The target is glutaredoxin arsenate reductase from Cyanophyceae.

Target sequence: MKKVMFVCKRNSCRSQMAEGFAKTLGAGKIAVTSCGLESSRVHPTAIAMMEEVGIDISGQTSDPIENFNADDYDVVISLCGCGVNLPPEWVTQEIFEDWQLEDPDGQSLEVFRTVRGQVKERVENLIAKIS

Starting minibinder sequence: QLSDEEIAERLLKIAEKIIKKYNLEEQGILAMEIEGNELVIYMGNYEPDKFYSSLAEKINTDEYIVVIFRDEKGKILKIVIRDKRKRRRRKSQ

In silico complex, binder last:
């Protein structure tokens, strides 16, 4: 079973939505975690946007990347185009991808929903590729 | 299994190939550092406290992985090299 780490800057929006989709769509196929270059909180808008699509992420946490060991993961996904800012061991895992998705924080709900859809599509394709 | 010295030698040989291939000496290298199983090349235009939105290019061979980070203009910012050979337990820095 592949272990997947989703990373973004603060682990509040994009990586939380990715974790939510991946846990739901990849249940029984992958193990999923998320973290950030900084810790923060799960953004209330991300919770609301995921609730719209029937996924409850309110129990997820925002955690700093320092809490994790890169050697425990097979797949590392940066959602923010920030792979260059990650510690080097995180970008040299078996599979590393940098999705470069727009930061929806502080933007309209329309932008948030667009980014949510992009996250979902990328997660679906990832699960199909690594399963 | 390889010693720390053997891993460093292999990483430096890979780095020499990359430096030559991309003419990095002419572009300006700020620093090279080995940490664990990785060698990092920092280019002179790299600012460690800046958040980049960068492009990642991956070279994946049977022996090593190279990840090249470029800015939006295509200029190389940073290169990470990992040797795929199985390593011993890491020592404290």
């Amino acid at each position: 079973m592949k272990k997947v780490m989703f990373v973004c800057k603060r682990n509040s929006c994009r990586s939380q939505m990715a974790e939510g989709f991946a846990k739901t769509l990849g249940a029984g196929k992958i193990a999923v975690t998320s973290c950030g270059l900084e810790s923060s909180r799960v953004h209330p808008t991300a919770i609301a946007m995921m609730e719209e699509v029937g996924i409850d992420i309110s129990g997820q946490t925002s955690d700093p990347i320092e809490n994790f060991n890169a050697d425990d993961y097979d797949v590392v996904i940066s959602l923010c185009g920030c792979g260059v800012n990650l510690p080097p061991e995180w970008v040299t895992q078996e599979i590393f991808e940098d999705w470069q998705l727009e930061d929806p924080d502080g933007q309209s709900l329309e932008v948030f929903r667009t980014v949510r859809g992009q996250v979902k599509e990328r997660v679906e394709n990832l699960i199909a590729k690594i399963s | 299994q390889l010693s720390d010295e053997e891993i460093a030698e292999r990483l430096l040989k890979i780095a020499e190939k990359i430096i030559k291939k991309y003419n990095l000496e002419e572009q300006g290298i700020l620093a090279m550092e080995i940490e664990g199983n990785e060698l990092v090349i920092y280019m002179g235009n790299y600012e460690p406290d800046k958040f980049y939105s960068s492009l990642a290019e991956k070279i994946n061979t049977d022996e090593y992985i190279v990840v090249i980070f470029r800015d939006e203009k295509g200029k190389i910012l940073k290169i990470v090299i990992r040797d795929k050979r199985k390593r011993r337990r890491r020592k404290s820095q």

All structures and binding changes described here are computed predictions, not measurements.

## Mutant 1: S54T and F69V

The predicted result of the binder mutations S54T and F69V is a large loss of binding. In the starting design, loop residue S54 makes backbone hydrogen bonds to target G81 and Q100 and rests against V84. F69, on strand 4, covers a nonpolar patch formed by target G83, V84, V91 and F96.

The mutant cannot be placed reliably on the target. Valine may be too small for the patch, or branched threonine may crowd the loop, but the pair does not separate these effects. The starting sequence remains the working design.

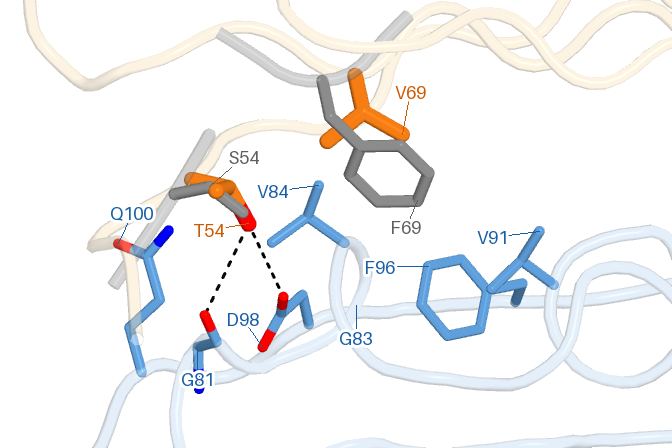
S54T and F69V are shown with old side chains in gray, new ones in orange, and target residues including G81, V84, V91 and F96 in blue. Each close-up shows one of several predicted models, with close polar atoms joined by dashes; only those that persist from model to model count as bonds in the text.

## Mutant 2: E38L

After E38L, the predicted affinity is higher. On strand 2, E38 lies against target P88 and E89 and hydrogen-bonds to T92, which places two negative charges close together. Leucine gives up the hydrogen bond but keeps the packing, so relief of repulsion from target E89 is a likely explanation. Elsewhere, binder K58 gains a hydrogen bond to the backbone of target Q93, and binder I65 meets target T92. E38L is carried forward.

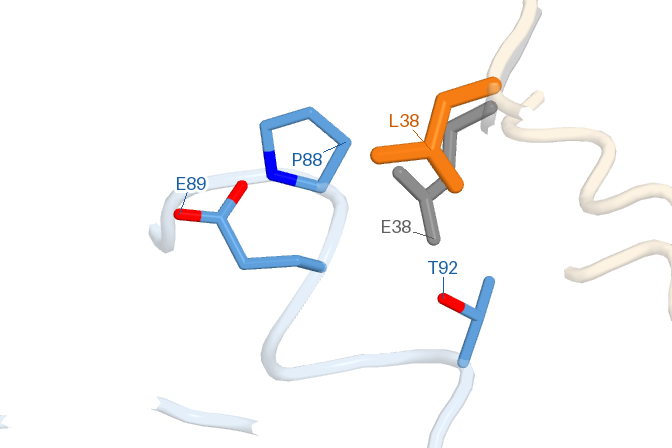
E38L is shown beside target P88, E89 and T92.

## Mutant 3: K58I

K58I, on binder strand 3, strengthens modelled binding. Lysine hydrogen-bonds to the backbone of target Q93 and E94, whereas isoleucine leans on target F96. Extending the hydrophobic contact around that ring plausibly outweighs polar bonds that water could also supply.

The binder loop adjusts too: Y52 replaces K50 in making a backbone hydrogen bond to target N85, and Y46 leaves target V84. K58I joins the working design.

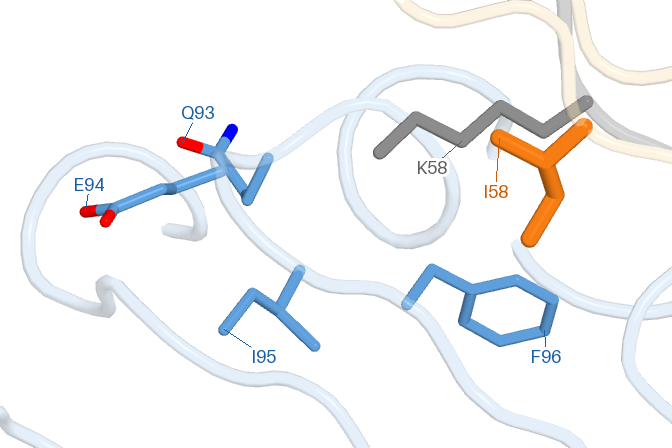
K58I is shown with target Q93, E94, I95 and F96.

## Mutant 4: F69W

With F69W, the modelled complex seems far more loosely bound. Tryptophan touches the same target residues as phenylalanine: G83, V84, V91 and F96. The losses lie around it. Binder I58 parts from target F96, and the backbone hydrogen bonds from binder Y52 to target N85 and from binder S54 to target G81 disappear. The larger ring probably fits only by displacing its neighbours. F69 is retained.

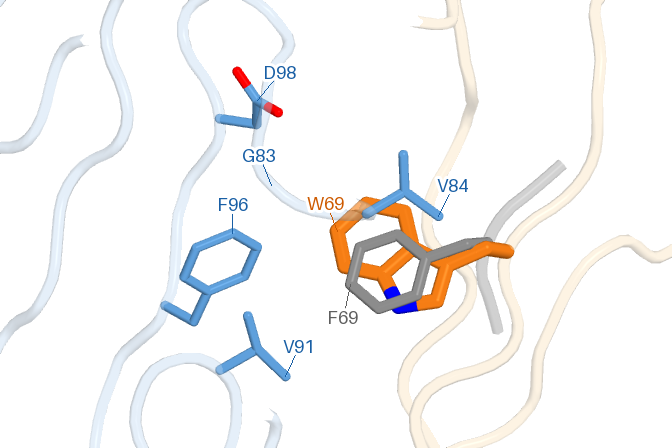
F69W is shown against target G83, V84, V91 and F96.

## Mutant 5: L38V and K78G

For L38V with K78G, predicted binding is sharply down. L38 sits against target P88 and E89, while the shorter valine only grazes P88 and T92. On strand 5, K78 both presses against target V84 and hydrogen-bonds to its backbone; glycine makes no lasting contact.

Binder S54 gains a hydrogen bond to the backbone of target V84, and binder V67 reaches target V91, but these evidently do not compensate. Either shortened side chain could account for the loss, and neither is kept.

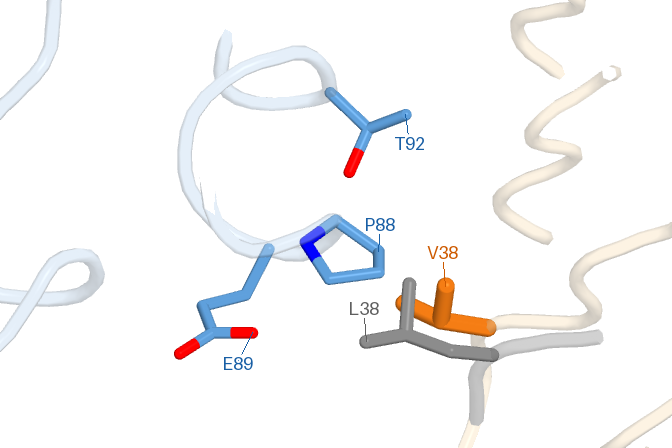
L38V is shown near target P88, E89 and T92.

## Mutant 6: F51P and S54N

Introducing F51P and S54N worsens the computed affinity. Loop residue F51 touches target K9, C82 and N85, and proline holds none of these contacts. N54 still bonds to target G81 and Q100, but the G81 bond no longer joins backbone to backbone, and the packing on V84 is gone. Binder Y52 also loses its bond to target N85. The pattern suggests a distorted loop, to which either mutation could contribute. The working design is unchanged.

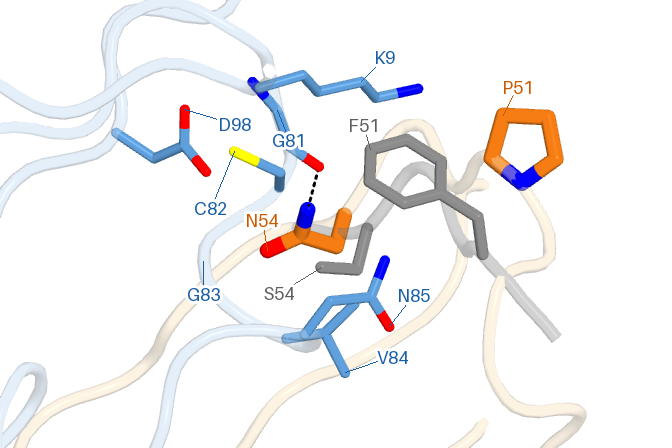
F51P and S54N are shown with target residues including K9, G81, C82, V84 and N85.

## Mutant 7: R82H

The prediction for R82H is a loss of binding. From strand 5, arginine lies along target T92 and hydrogen-bonds to its backbone. Histidine keeps the packing but not the bond, probably because it lacks the reach. New contacts from binder L38 to target T92 and from the binder K50 backbone to target N85 do not make up the difference. R82 stays.

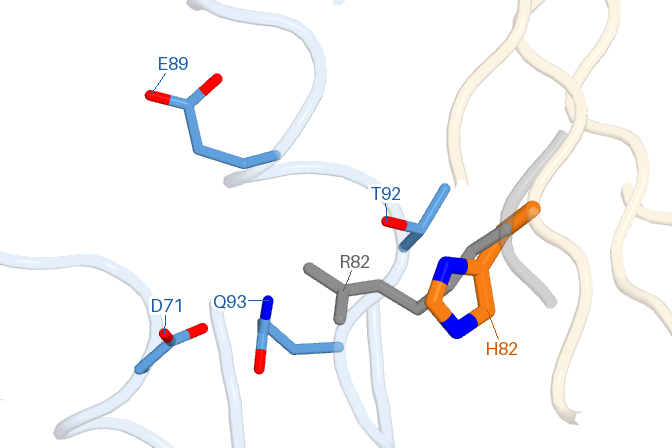
R82H is shown with target D71, E89, T92 and Q93.

## Mutant 8: F51D and S54A

After F51D and S54A, the expected affinity is higher. Aspartate keeps only the contact with target K9, giving up C82 and N85. Its negative charge may suit the lysine, although no salt bridge is modelled. Alanine preserves serine's packing on target V84 and its backbone bonds to G81 and Q100, so these contacts need no hydroxyl.

Nearby, binder Y46 now touches target V84 and hydrogen-bonds to N85, while binder K50 takes over the backbone bond to N85 from Y52. The gain cannot be assigned to either mutation alone, and both enter the working design.

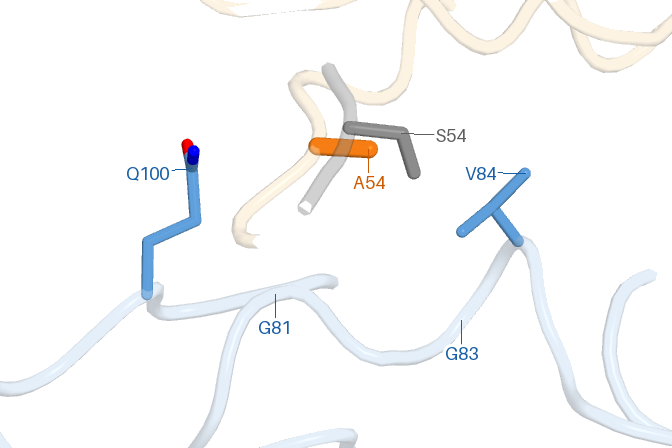
S54A is shown beside target G81, G83, V84 and Q100.

## Mutant 9: L77Y and V80L

L77Y and V80L, both on binder strand 5, greatly weaken predicted binding. L77 touches target V84, and V80 nestles among target P88, V91 and T92. No dependable arrangement of the mutant complex emerges. Both replacements add bulk, so crowding is a reasonable inference, though its source is unresolved. Neither is adopted.

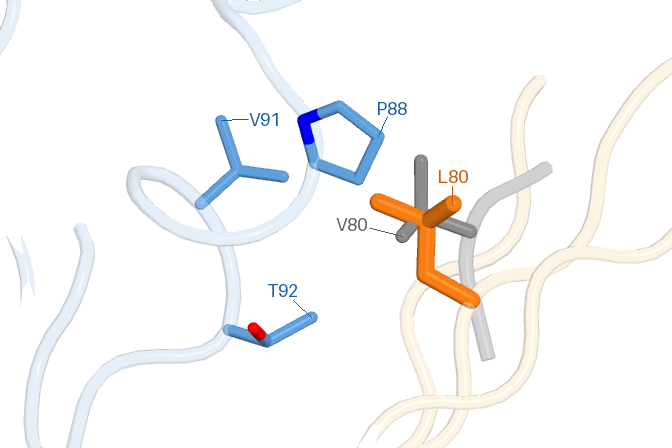
V80L is shown among target P88, V91 and T92.

## Mutant 10: Y46F and R89K

With Y46F and R89K, the modelled complex seems about as tightly bound. Phenylalanine keeps the loop's contact with target V84 but loses tyrosine's hydrogen bond to N85. Binder position 89 has no persistent contact with either side chain. The lost bond therefore appears to contribute little, unless the mutations offset each other. The working design keeps Y46 and R89.

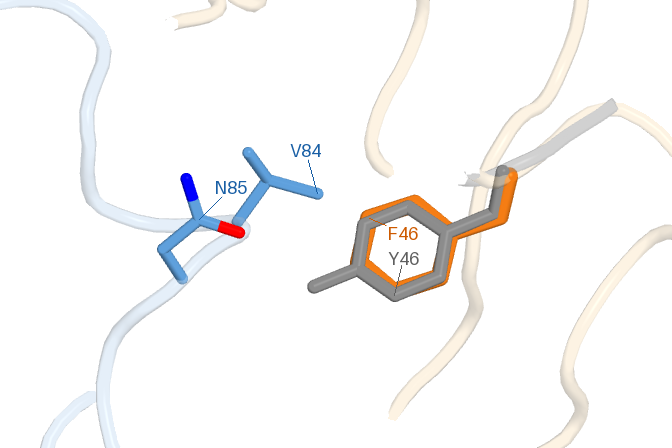
Y46F is shown next to target V84 and N85.

## Mutant 11: K50Q

For K50Q, computed binding is essentially flat. This loop residue hydrogen-bonds to target N85 through its backbone, and glutamine does the same. A main-chain contact can survive a change of side chain, which probably explains the tolerance. K50Q is not carried forward.

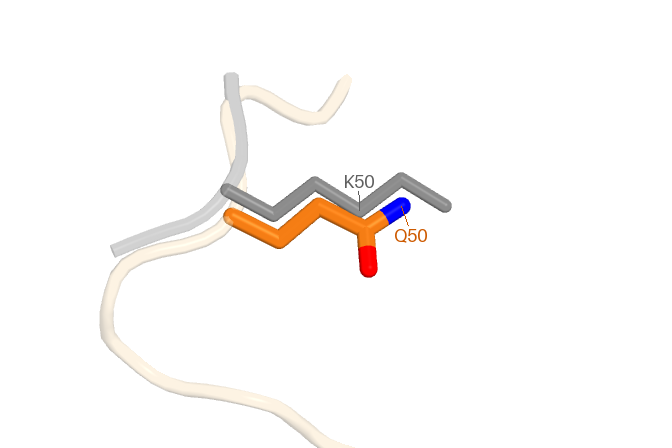
K50Q is shown with no target residue close enough to be drawn.

## Mutant 12: D51L and K78R

Combining D51L and K78R severely worsens the predicted affinity. In the working design, D51 meets target K9, and K78 packs against target V84 and bonds to its backbone. The mutant has no trustworthy bound structure to compare. Leucine removes a negative charge beside the target lysine, and arginine's broad tip may not fit where the binder lysine does, but both explanations are tentative. D51 and K78 remain.

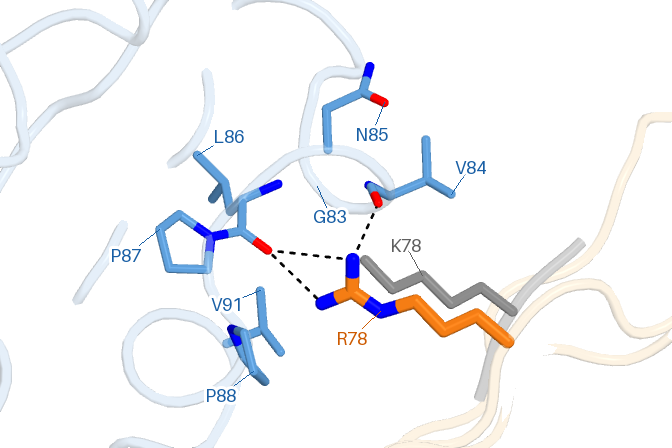
K78R is shown with target residues including G83, V84, N85 and L86.

## Mutant 13: F69H and V80Y

The computed result of F69H with V80Y is a large loss of binding. F69 and V80 share target V91, and together cover a surface running from G83, V84 and F96 to P88 and T92. The mutant's position on the target is uncertain. Histidine brings polarity to a nonpolar patch, and tyrosine needs much more room than valine, so either could disrupt the packing. Both are set aside.

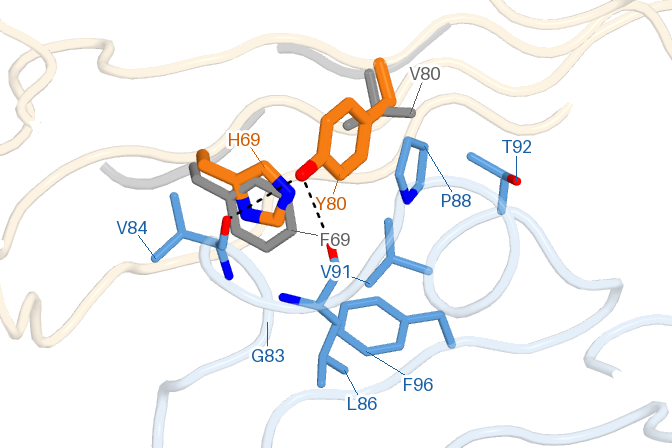
F69H and V80Y are shown with target residues including V84, P88, V91, T92 and F96.

## Mutant 14: S53Q

After S53Q, the predicted affinity is about the same. In the binder loop, S53 makes a backbone hydrogen bond to target Q100, whereas glutamine bonds to the backbone of target C80. This looks like an even exchange of polar contacts. The working design retains S53.

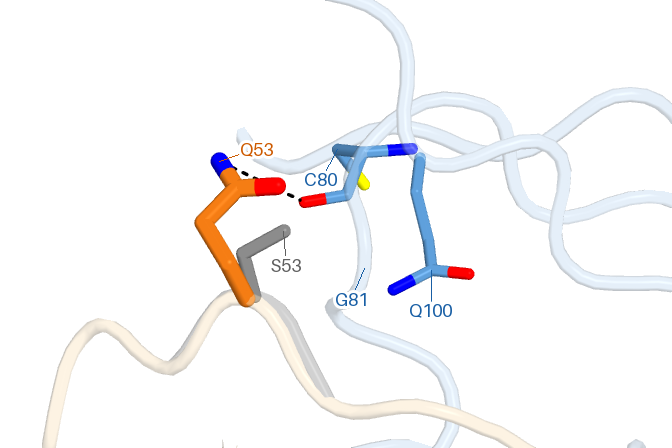
S53Q is shown near target C80, G81 and Q100.

## Mutant 15: L55Q and F69V

L55Q and F69V, on binder strands 3 and 4, greatly weaken modelled binding. L55 normally rests on target Q100, and F69 spans the patch around target V84 and F96. No reliable complex is obtained. The resemblance to mutant 1 casts suspicion on F69V, although replacing leucine with polar glutamine may also cost packing. Neither mutation is kept.

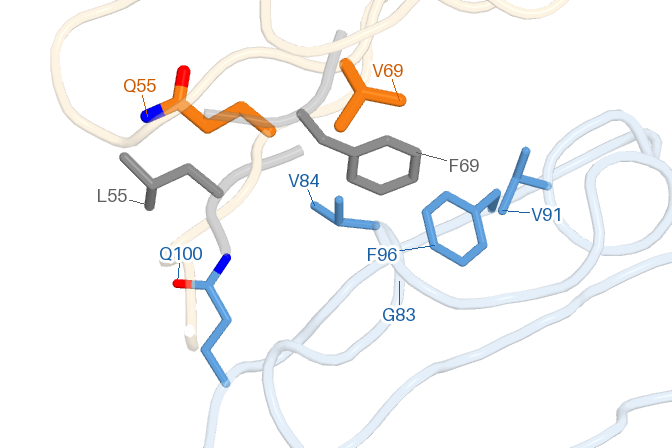
L55Q and F69V are shown with target G83, V84, V91, F96 and Q100.

## Mutant 16: D51N and F69V

With D51N and F69V, the complex is predicted to be far more loosely bound. Asparagine removes the charge next to target K9, and valine removes the ring that covers target G83, V84, V91 and F96. Again, the new contacts cannot be assigned with confidence. Every pairing that includes F69V fares much worse, which suggests that valine underfills this site, although it is never tested alone. The working design stands.

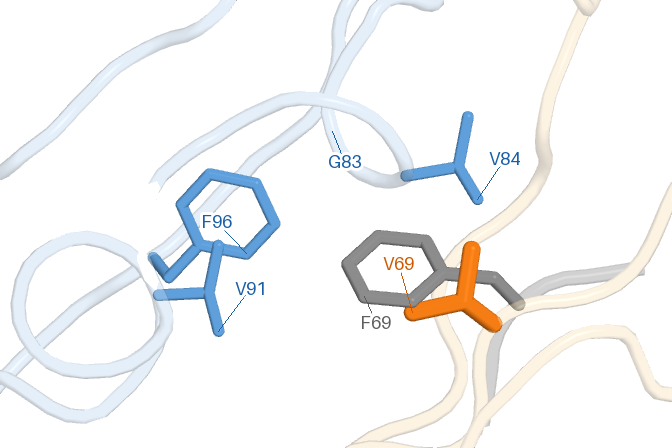
F69V is shown against target G83, V84, V91 and F96.

## The final design

The best design overall carries E38L, F51D, S54A and K58I. Its interface is modelled with confidence, and it is predicted to bind far better than the starting design.

Final sequence: QLSDEEIAERLLKIAEKIIKKYNLEEQGILAMEIEGNLLVIYMGNYEPDKDYSALAEIINTDEYIVVIFRDEKGKILKIVIRDKRKRRRRKSQ

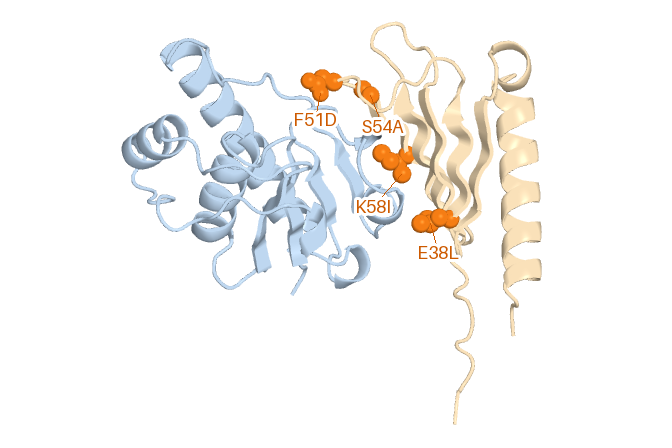
The final complex is shown with the target in pale blue, the binder in pale orange, and side chains that differ from the start as orange spheres.

## What this target wants from a binder

The predictions favor closely fitted hydrophobic side chains over target V84, P88, V91 and F96. Phenylalanine is the best residue tried at binder position 69, supported by isoleucine at 58 and leucine at 38, where a negative charge beside target E89 is best avoided. Extra bulk is risky: tryptophan at 69 is strongly disfavored, as are both pairs that enlarge V80.

Around this core, the predictions favor long hydrogen-bond donors that reach the target backbone: binder K78 at target V84, and binder R82 at target T92. R82 also forms a salt bridge with target D71 in the final model. The case for R82 rests on a single mutation, while that for K78 comes only from pairs.

In the binder loop, the favored combination is aspartate at 51, beside target K9, and a small alanine at 54 that preserves the backbone bonds to target G81 and Q100. Positions 46, 50 and 53 tolerate the substitutions tried, whereas changes that break the backbone pairing with target G81 accompany weaker predicted binding.